The binder covers a mixed surface on a DUF5615 domain-containing protein from a Flavobacteriales bacterium. Part of that surface is the edge of a β-sheet, rich in arginine and lysine, where a short binder strand pairs with the target's backbone. Beside it, the binder's second helix lies across a hydrophobic patch between the sheet and a target helix.

Target sequence: MRFVADECLDARIIKRLVVDGHDLVVVRTELTGRKDEDVLRITRDRDAMLITEDKDFGELVFRLKAVHAGVVLVRMHGLTGAEQAQRVSQAVKDHGAELLNAFTVITGKRLRIRRG

Starting design, a 94-residue minibinder: QKLRDKLKRYKIVNFPDSGEEESPEDLALQLVAMIMYAFRKEFSKEVMKRMSRKDYFKYVVNNPEIWEYLDDFFDSPEEKEEVKEYIKEQAKLQ

Modelled complex:
Amino acid sequence: MRFVADECLDARIIKRLVVDGHDLVVVRTELTGRKDEDVLRITRDRDAMLITEDKDFGELVFRLKAVHAGVVLVRMHGLTGAEQAQRVSQAVKDHGAELLNAFTVITGKRLRIRRG
Amino acid sequence: QKLRDKLKRYKIVNFPDSGEEESPEDLALQLVAMIMYAFRKEFSKEVMKRMSRKDYFKYVVNNPEIWEYLDDFFDSPEEKEEVKEYIKEQAKLQ
Repeated sequence: MRFVADECLDARIIKRLVVDGHDLVVVRTELTGRKDEDVLRITRDRDAMLITEDKDFGELVFRLKAVHAGVVLVRMHGLTGAEQAQRVSQAVKDHGAELLNAFTVITGKRLRIRRG
Repeated sequence: QKLRDKLKRYKIVNFPDSGEEESPEDLALQLVAMIMYAFRKEFSKEVMKRMSRKDYFKYVVNNPEIWEYLDDFFDSPEEKEEVKEYIKEQAKLQ
């Protein structure tokens, strides 16, 4: 799958998705005031799935209509990076087709998928 | 009828060894984001540019029939009511 992540996503999640064979781009825009718009634009241009830990990105999807392939919001604050990486890897393996054109939230407790 | 179709398209997968509880605030934000995503085509690009987080909460408050389709989103009726009250308070904003 093609993913776009911002730099705030835990590095172990990023590494695991790359090791799993996914195409992942990290957008490093922390020094600009337009980070969210840049991430959404790059995600749209690549027809990629946005994966982020920032809840504001989920709300920004509505503003820009920029993300067509889907959004995965990661909210696993109580888990280690290794545990988070395993959960994301497993969710993509088990539910990958269901994540397309969907808004998905993954927490320590559950995966919620809202299909588009 | 269209509301039912939009809200029936969600799936929940529970993890068997959950160690974390989800706060009413976090659940409210997740729920509102999911709803705005589900209804994203109901808004023009110009309207979406002007919408704030408060406007997202107001949308949920103004469409109370949404709650009829969300029992499975919550672990209990008590949790559902806590989240509903949080959303109502956010829509008012002090």

All structures here are models, and every effect on binding is a prediction from assessing those models, not a measurement. Each mutant carries one or more replacements in the binder and is compared with the template, the best design up to that point.

## Mutant 1: M36→E

M36→E ranks worse than the starting design, which remains the template. In helix 2, the methionine rests against target F62. Glutamate touches target V61 and L64 instead, and binder M48 also loses F62. A charged carboxylate is probably a poor substitute for a nonpolar chain among these hydrophobic residues.

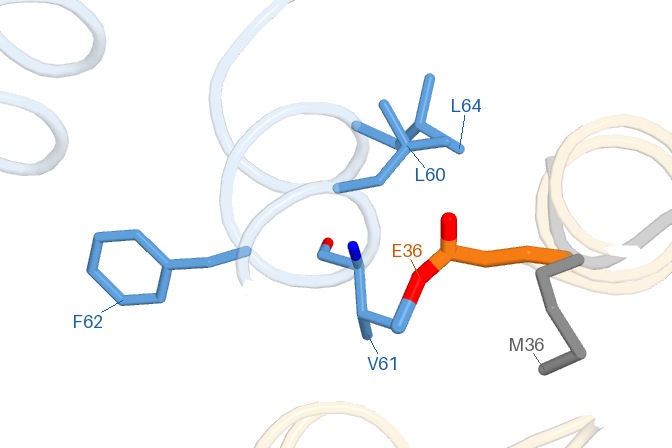
M36→E beside target V61, F62 and L64, with the old side chain in gray, the new one in orange and the target's residues in blue. The close-ups each come from a single predicted structure, whose polar contacts are dashed; only those that persist from model to model count as bonds in the text.

## Mutant 2: F15→L/M34→L/K45→A/Y56→M

F15→L/M34→L/K45→A/Y56→M leaves the ranking about where it was and is not kept. Just past the binder's strand, L15 preserves the backbone hydrogen bond to target K109 and most of the phenylalanine's contacts. Its side chain misses target R87, which now bonds to the backbone of binder P16. L34 keeps target F103 but loses R114, A45 sits against target K65, and M56 gives up the tyrosine's contacts with target E59 and F62. Gains and losses may cancel.

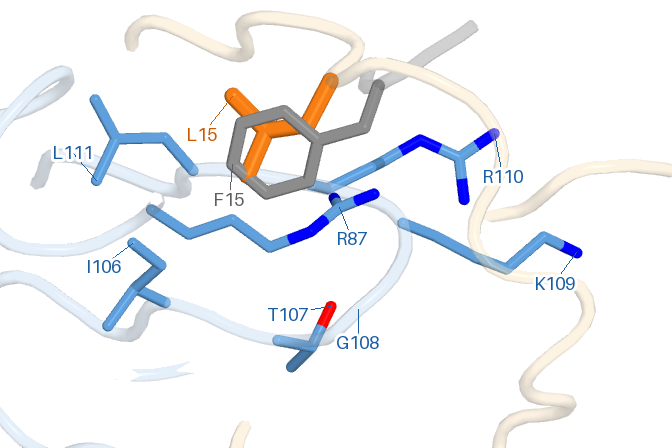
F15→L with target R87 and the stretch from I106 to L111.

## Mutant 3: F43→R

With F43→R, the design ranks about the same, so the template stands. This loop residue hydrogen-bonds to target K65 through its backbone, which arginine does equally well. That may explain why so different a side chain is tolerated.

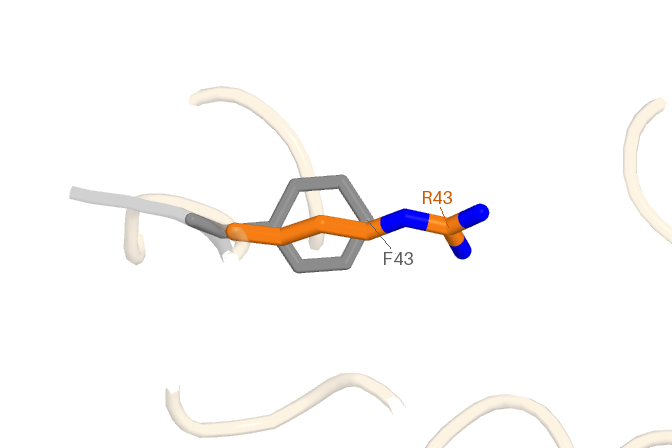
F43→R, with no target residue near enough to be drawn.

## Mutant 4: F15→K/E22→K/D26→E/Y56→M

F15→K/E22→K/D26→E/Y56→M ranks far worse and is dropped. The model finds no reliable placement for this binder, so only the old contacts can guide us. F15 lies against target I106 and L111, E22 forms salt bridges with target R110 and R112, D26 pairs with target R75, and Y56 touches target F62. Bringing two lysines to a positive surface, one by reversing a charge, is a plausible cause, though no replacement is tested alone.

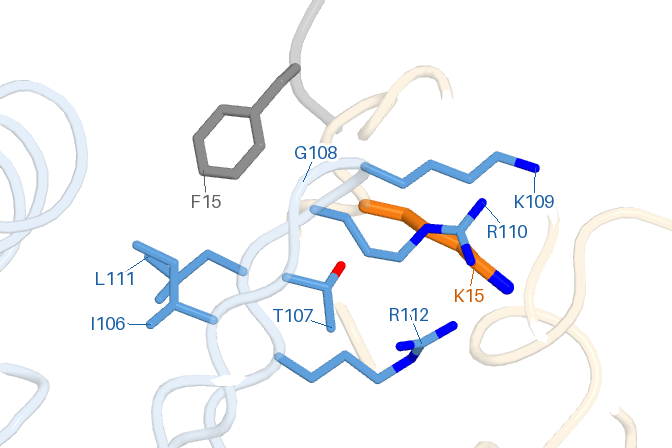
F15→K, with the mutant laid onto the template's pose beside target residues I106 to R112.

## Mutant 5: Y10→I/V13→I/F15→L/L29→W

Y10→I/V13→I/F15→L/L29→W ranks better and becomes the template. Around the strand, much is conserved: I10 still touches target R114, I13 keeps target H95 and its backbone pairing with L111, and L15 behaves as in mutant 2. In helix 2, L29 reaches only target K55, whereas tryptophan also meets L73 and hydrogen-bonds to E59. An indole offers both a broad nonpolar face and an NH donor, making W29 an attractive explanation, but the credit belongs to the set.

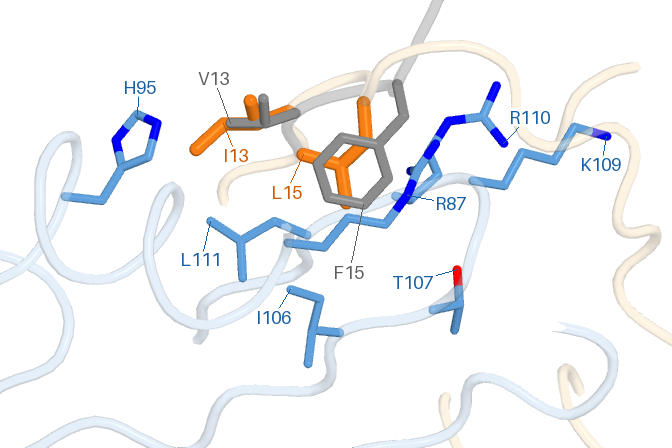
F15→L and V13→I with target R87, H95, I106, K109 and L111.

## Mutant 6: M48→R

M48→R makes no real difference to the ranking and is not adopted. In helix 3, arginine keeps the methionine's contacts with target F62 and R63 and adds a hydrogen bond to the F62 backbone. It also brings a positive charge near target K65, which may offset that gain.

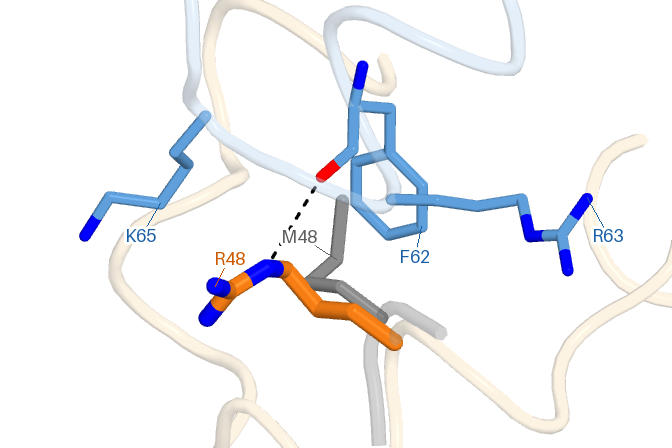
M48→R with target F62, R63 and K65.

## Mutant 7: I10→T

The ranking gets worse with I10→T, so isoleucine stays. Just before the strand, I10 leans on target R114, as the original tyrosine does, while threonine only grazes I113 and R114. Arginine has a long hydrocarbon stem, and the smaller, more polar threonine probably covers it less well.

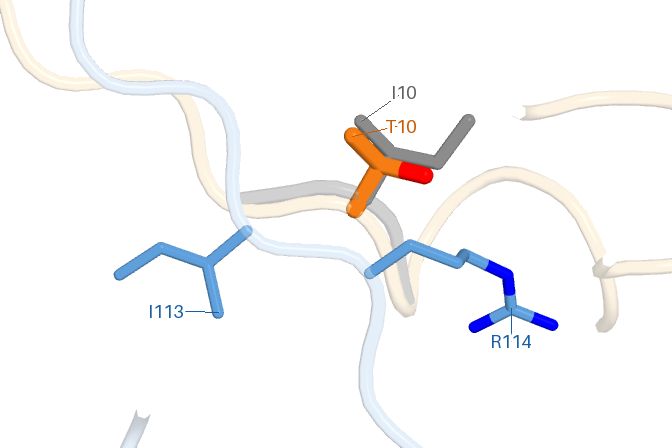
I10→T with target I113 and R114.

## Mutant 8: A33→M

A33→M ranks better and is carried forward. Alanine in helix 2 already touches target F62 and F103, and methionine keeps both while extending to E59. Nearby, binder Y37 trades contacts with target A102, R114 and G116 for a hydrogen bond to the F62 backbone. The flexible, nonpolar chain seems to fill room that a methyl group leaves empty.

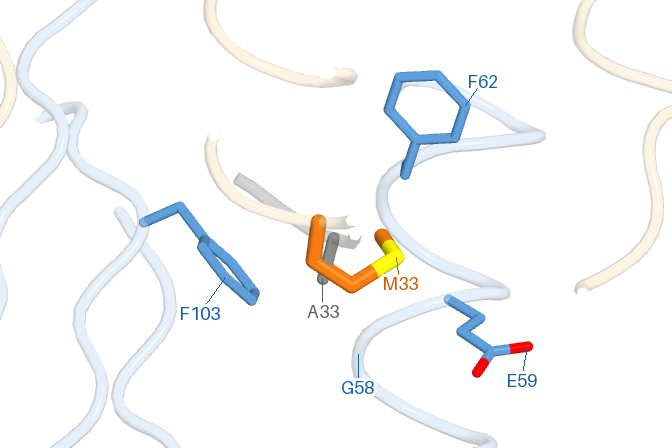
A33→M with target G58, E59, F62 and F103.

## Mutant 9: M33→P

At the same position, M33→P ranks worse, and the template keeps methionine. Proline retains only target F103, and binder W29 loses both its hydrogen bond to target E59 and its contact with L73. Besides being short, proline lacks the backbone NH that a helix needs, so it may also distort helix 2.

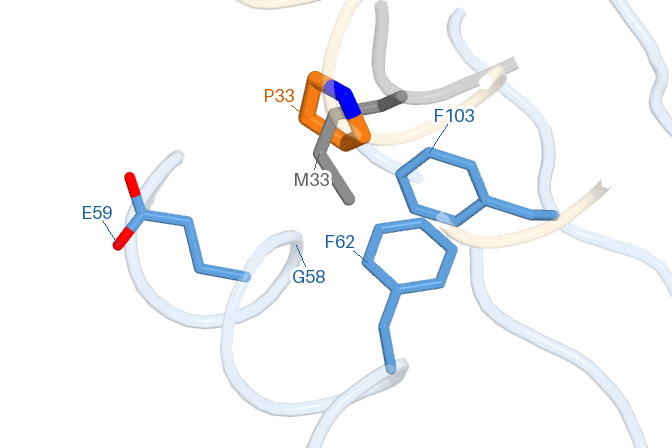
M33→P with target G58, E59, F62 and F103.

## Mutant 10: N14→D

N14→D ranks about level with the template and is set aside. On the strand, asparagine's hydrogen bond to target R110 becomes a salt bridge. The charges are complementary, but R110 already has acidic partners in the binder, and another may add little.

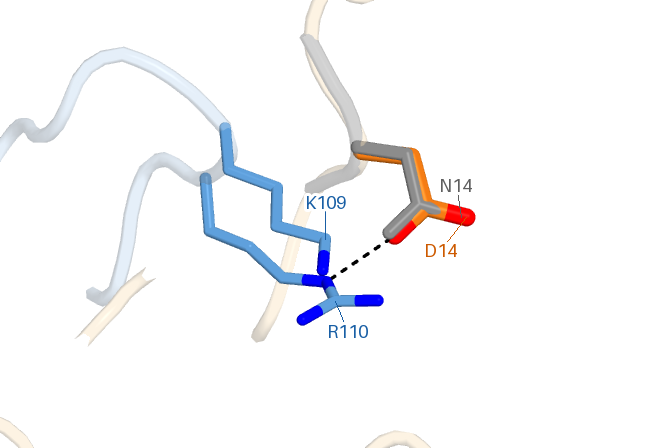
N14→D with target K109 and R110.

## Mutant 11: R9→Y/S18→N/M34→L/Y37→L

R9→Y/S18→N/M34→L/Y37→L ranks worse, and none of it is kept. Y9 stays against target R114 without arginine's like charge. In the loop, N18 loses serine's hydrogen bond to the backbone of target G108 and only brushes the surface. L34 keeps target R112 but lets go of F103, V105 and R114. L37 remains on target F62 and F103 and adds V61, yet has no hydroxyl to bond to the F62 backbone. Any of these losses could contribute.

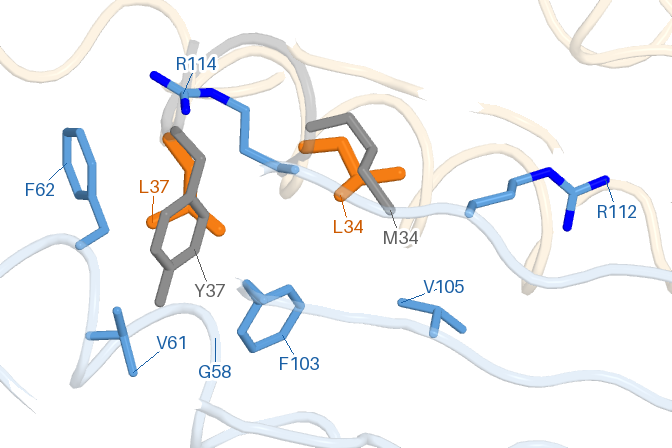
Y37→L and M34→L with target V61, F62, F103, V105, R112 and R114.

## Mutant 12: M34→F

M34→F ranks better, giving a new template. From helix 2, methionine lies across target F103, V105, R112 and R114. Phenylalanine keeps all of these and adds I113, while binder R40 gains a hydrogen bond to the backbone of target G116. A flat ring probably suits this face of the sheet, where it can cover hydrophobic side chains and arginine stems together.

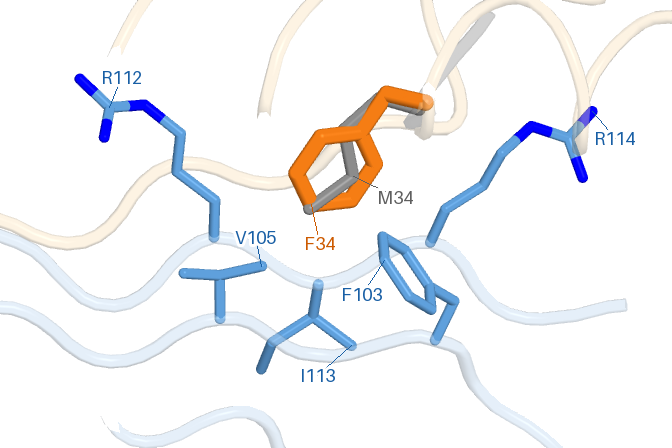
M34→F with target F103, V105, R112, I113 and R114.

## Mutant 13: F73→Q

The mutant with F73→Q ranks worse and is discarded. In helix 5, both residues hydrogen-bond to target R112 through their backbone. Glutamine exchanges the ring's close contact with R112 for a side-chain hydrogen bond, and binder I12 shifts from target R112 to R110. Covering this arginine seems to be worth more than an extra polar link.

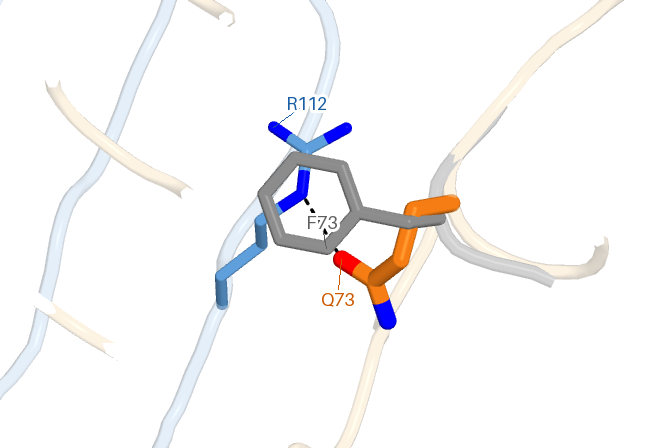
F73→Q with target R112.

## Mutant 14: N14→D

On the current template, N14→D again ranks about the same, and asparagine stays. As before, a salt bridge to target R110 replaces the hydrogen bond, with no clear predicted benefit.

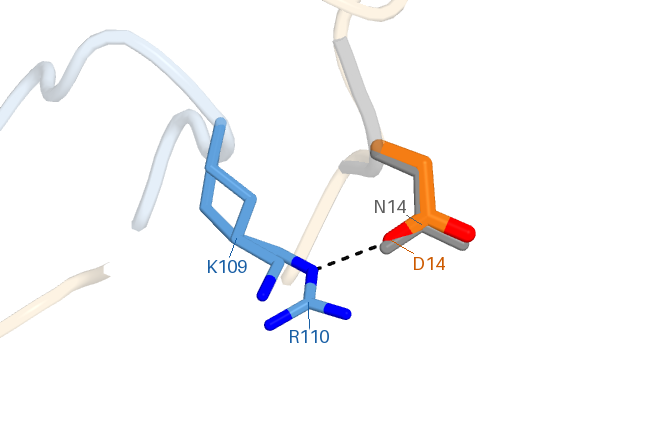
N14→D with target K109 and R110.

## Mutant 15: F43→I

F43→I ranks worse, leaving the template as it is. Here F43 has no lasting contact with the target, and isoleucine actually gains a backbone hydrogen bond to target K65, so the local contacts do not explain the result. Farther off, binder M33 loses target E59 and F62, and W29 loses its bond to E59. Since arginine is tolerated in mutant 3, the trouble may be isoleucine's branched shape altering the loop and shifting helix 2.

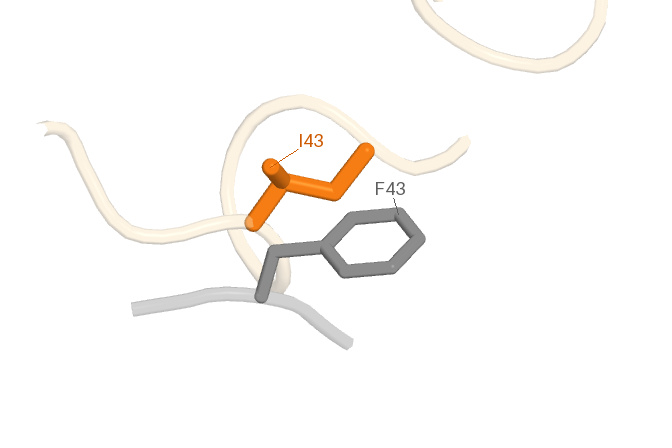
F43→I, with no target residue close enough to be shown.

## Mutant 16: E20→L

The ranking hardly moves with E20→L, which is not retained. In the loop, glutamate touches target M76 and hydrogen-bonds to the backbone of G78 and G108. Leucine gives up those bonds but nestles against target M76, H77, L79 and G108, apparently an even trade.

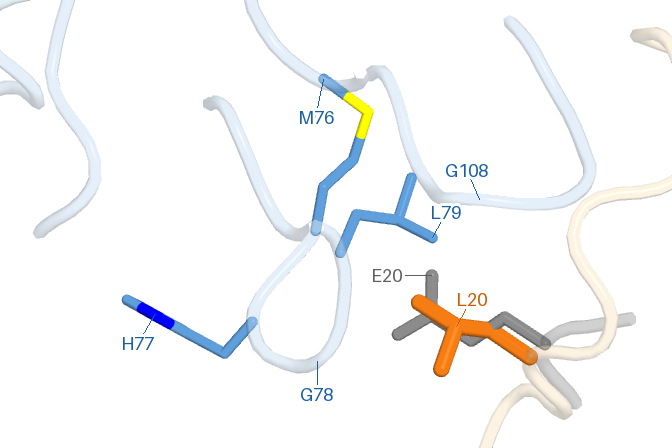
E20→L with target M76, H77, G78, L79 and G108.

## Mutant 17: R9→L/E20→K/E22→I/R53→M

R9→L/E20→K/E22→I/R53→M ranks worse and is not taken up. L9 still touches target R114, but K20 loses the glutamate's hydrogen bonds and scarcely reaches target G78. I22 keeps contact with target T107 while giving up the hydrogen bond to it and the salt bridges to R110 and R112. In helix 4, M53 cannot form arginine's salt bridges with target D56 and E59. The loss of charge pairing is a likely cause, though the individual effects cannot be separated.

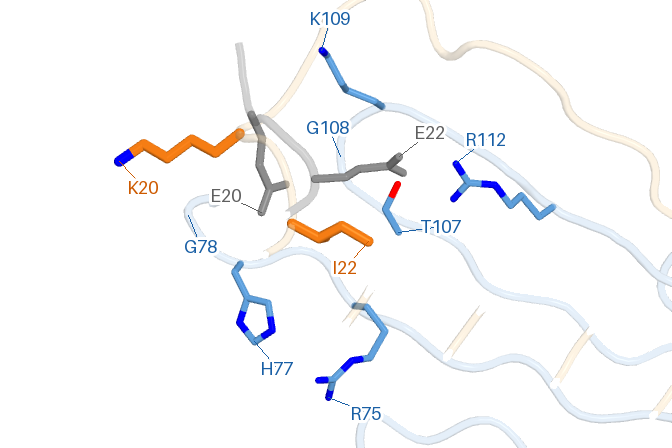
E20→K and E22→I with target R75, G78, T107, K109 and R112.

## Mutant 18: M36→G

M36→G ranks worse, so methionine remains. Glycine all but loses target F62, binder Y37 loses its bond to that residue's backbone, and binder F34 slips off target I113. Glycine also tends to destabilize helices. Together with mutant 1, this suggests that position 36 needs a substantial nonpolar side chain.

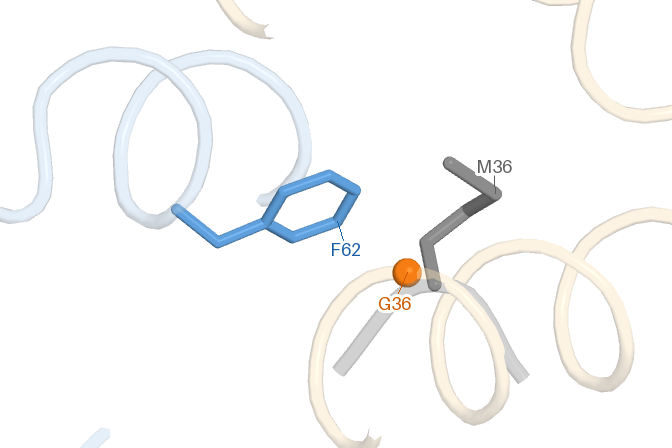
M36→G with target F62.

## Mutant 19: R9→K

R9→K ranks much as the template does and is not kept. In helix 1, lysine maintains the contact with target R114 and avoids the close approach of like charges seen with arginine. Any relief appears too small to matter.

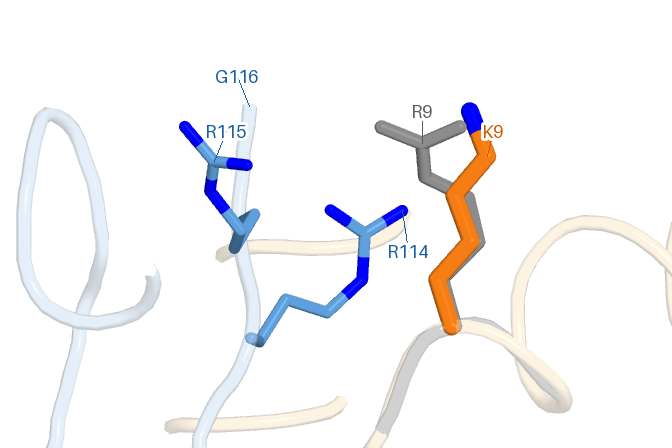
R9→K with target R114, R115 and G116.

## What the target asks of a binder

The best design overall is mutant 12, which ranks far better than the start and has a confidently modelled interface. It carries Y10→I/V13→I/F15→L/L29→W/A33→M/M34→F.

Its sequence: QKLRDKLKRIKIINLPDSGEEESPEDLAWQLVMFIMYAFRKEFSKEVMKRMSRKDYFKYVVNNPEIWEYLDDFFDSPEEKEEVKEYIKEQAKLQ

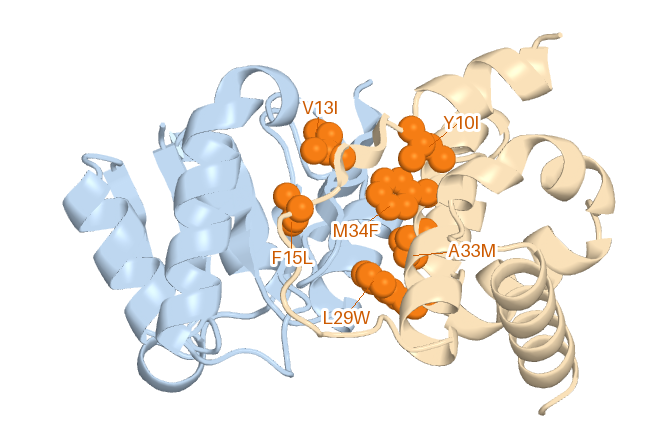
The whole final complex, with the target in pale blue, the binder in pale orange and the side chains that differ from the start as orange spheres.

The predictions favor large, mostly nonpolar side chains along binder helix 2. The clearest evidence is for M33, between target F62 and F103, and F34, on the sheet face, since each improves the ranking alone. M36 helps cover target F62. W29 and Y37 combine ring contacts with hydrogen bonds, although they are tested only alongside other replacements.

At the sheet edge, the favored design pairs the backbones of binder K11, I13 and L15 with target I113, L111 and K109. The target's arginines appear to want nonpolar cover as well as opposite charge: I10 on R114 and F73 on R112 both outrank polar alternatives. Binder E22, D26 and D75 supply acidic partners for the basic surface, and both mutants that remove E22 rank lower, though with other replacements present.

Binder positions 9, 14, 20 and 48 tolerate the single replacements tried, without gain. The predictions argue against proline at 33, glycine or an acid at 36, isoleucine at 43 and, more tentatively, new positive charge facing the basic sheet edge.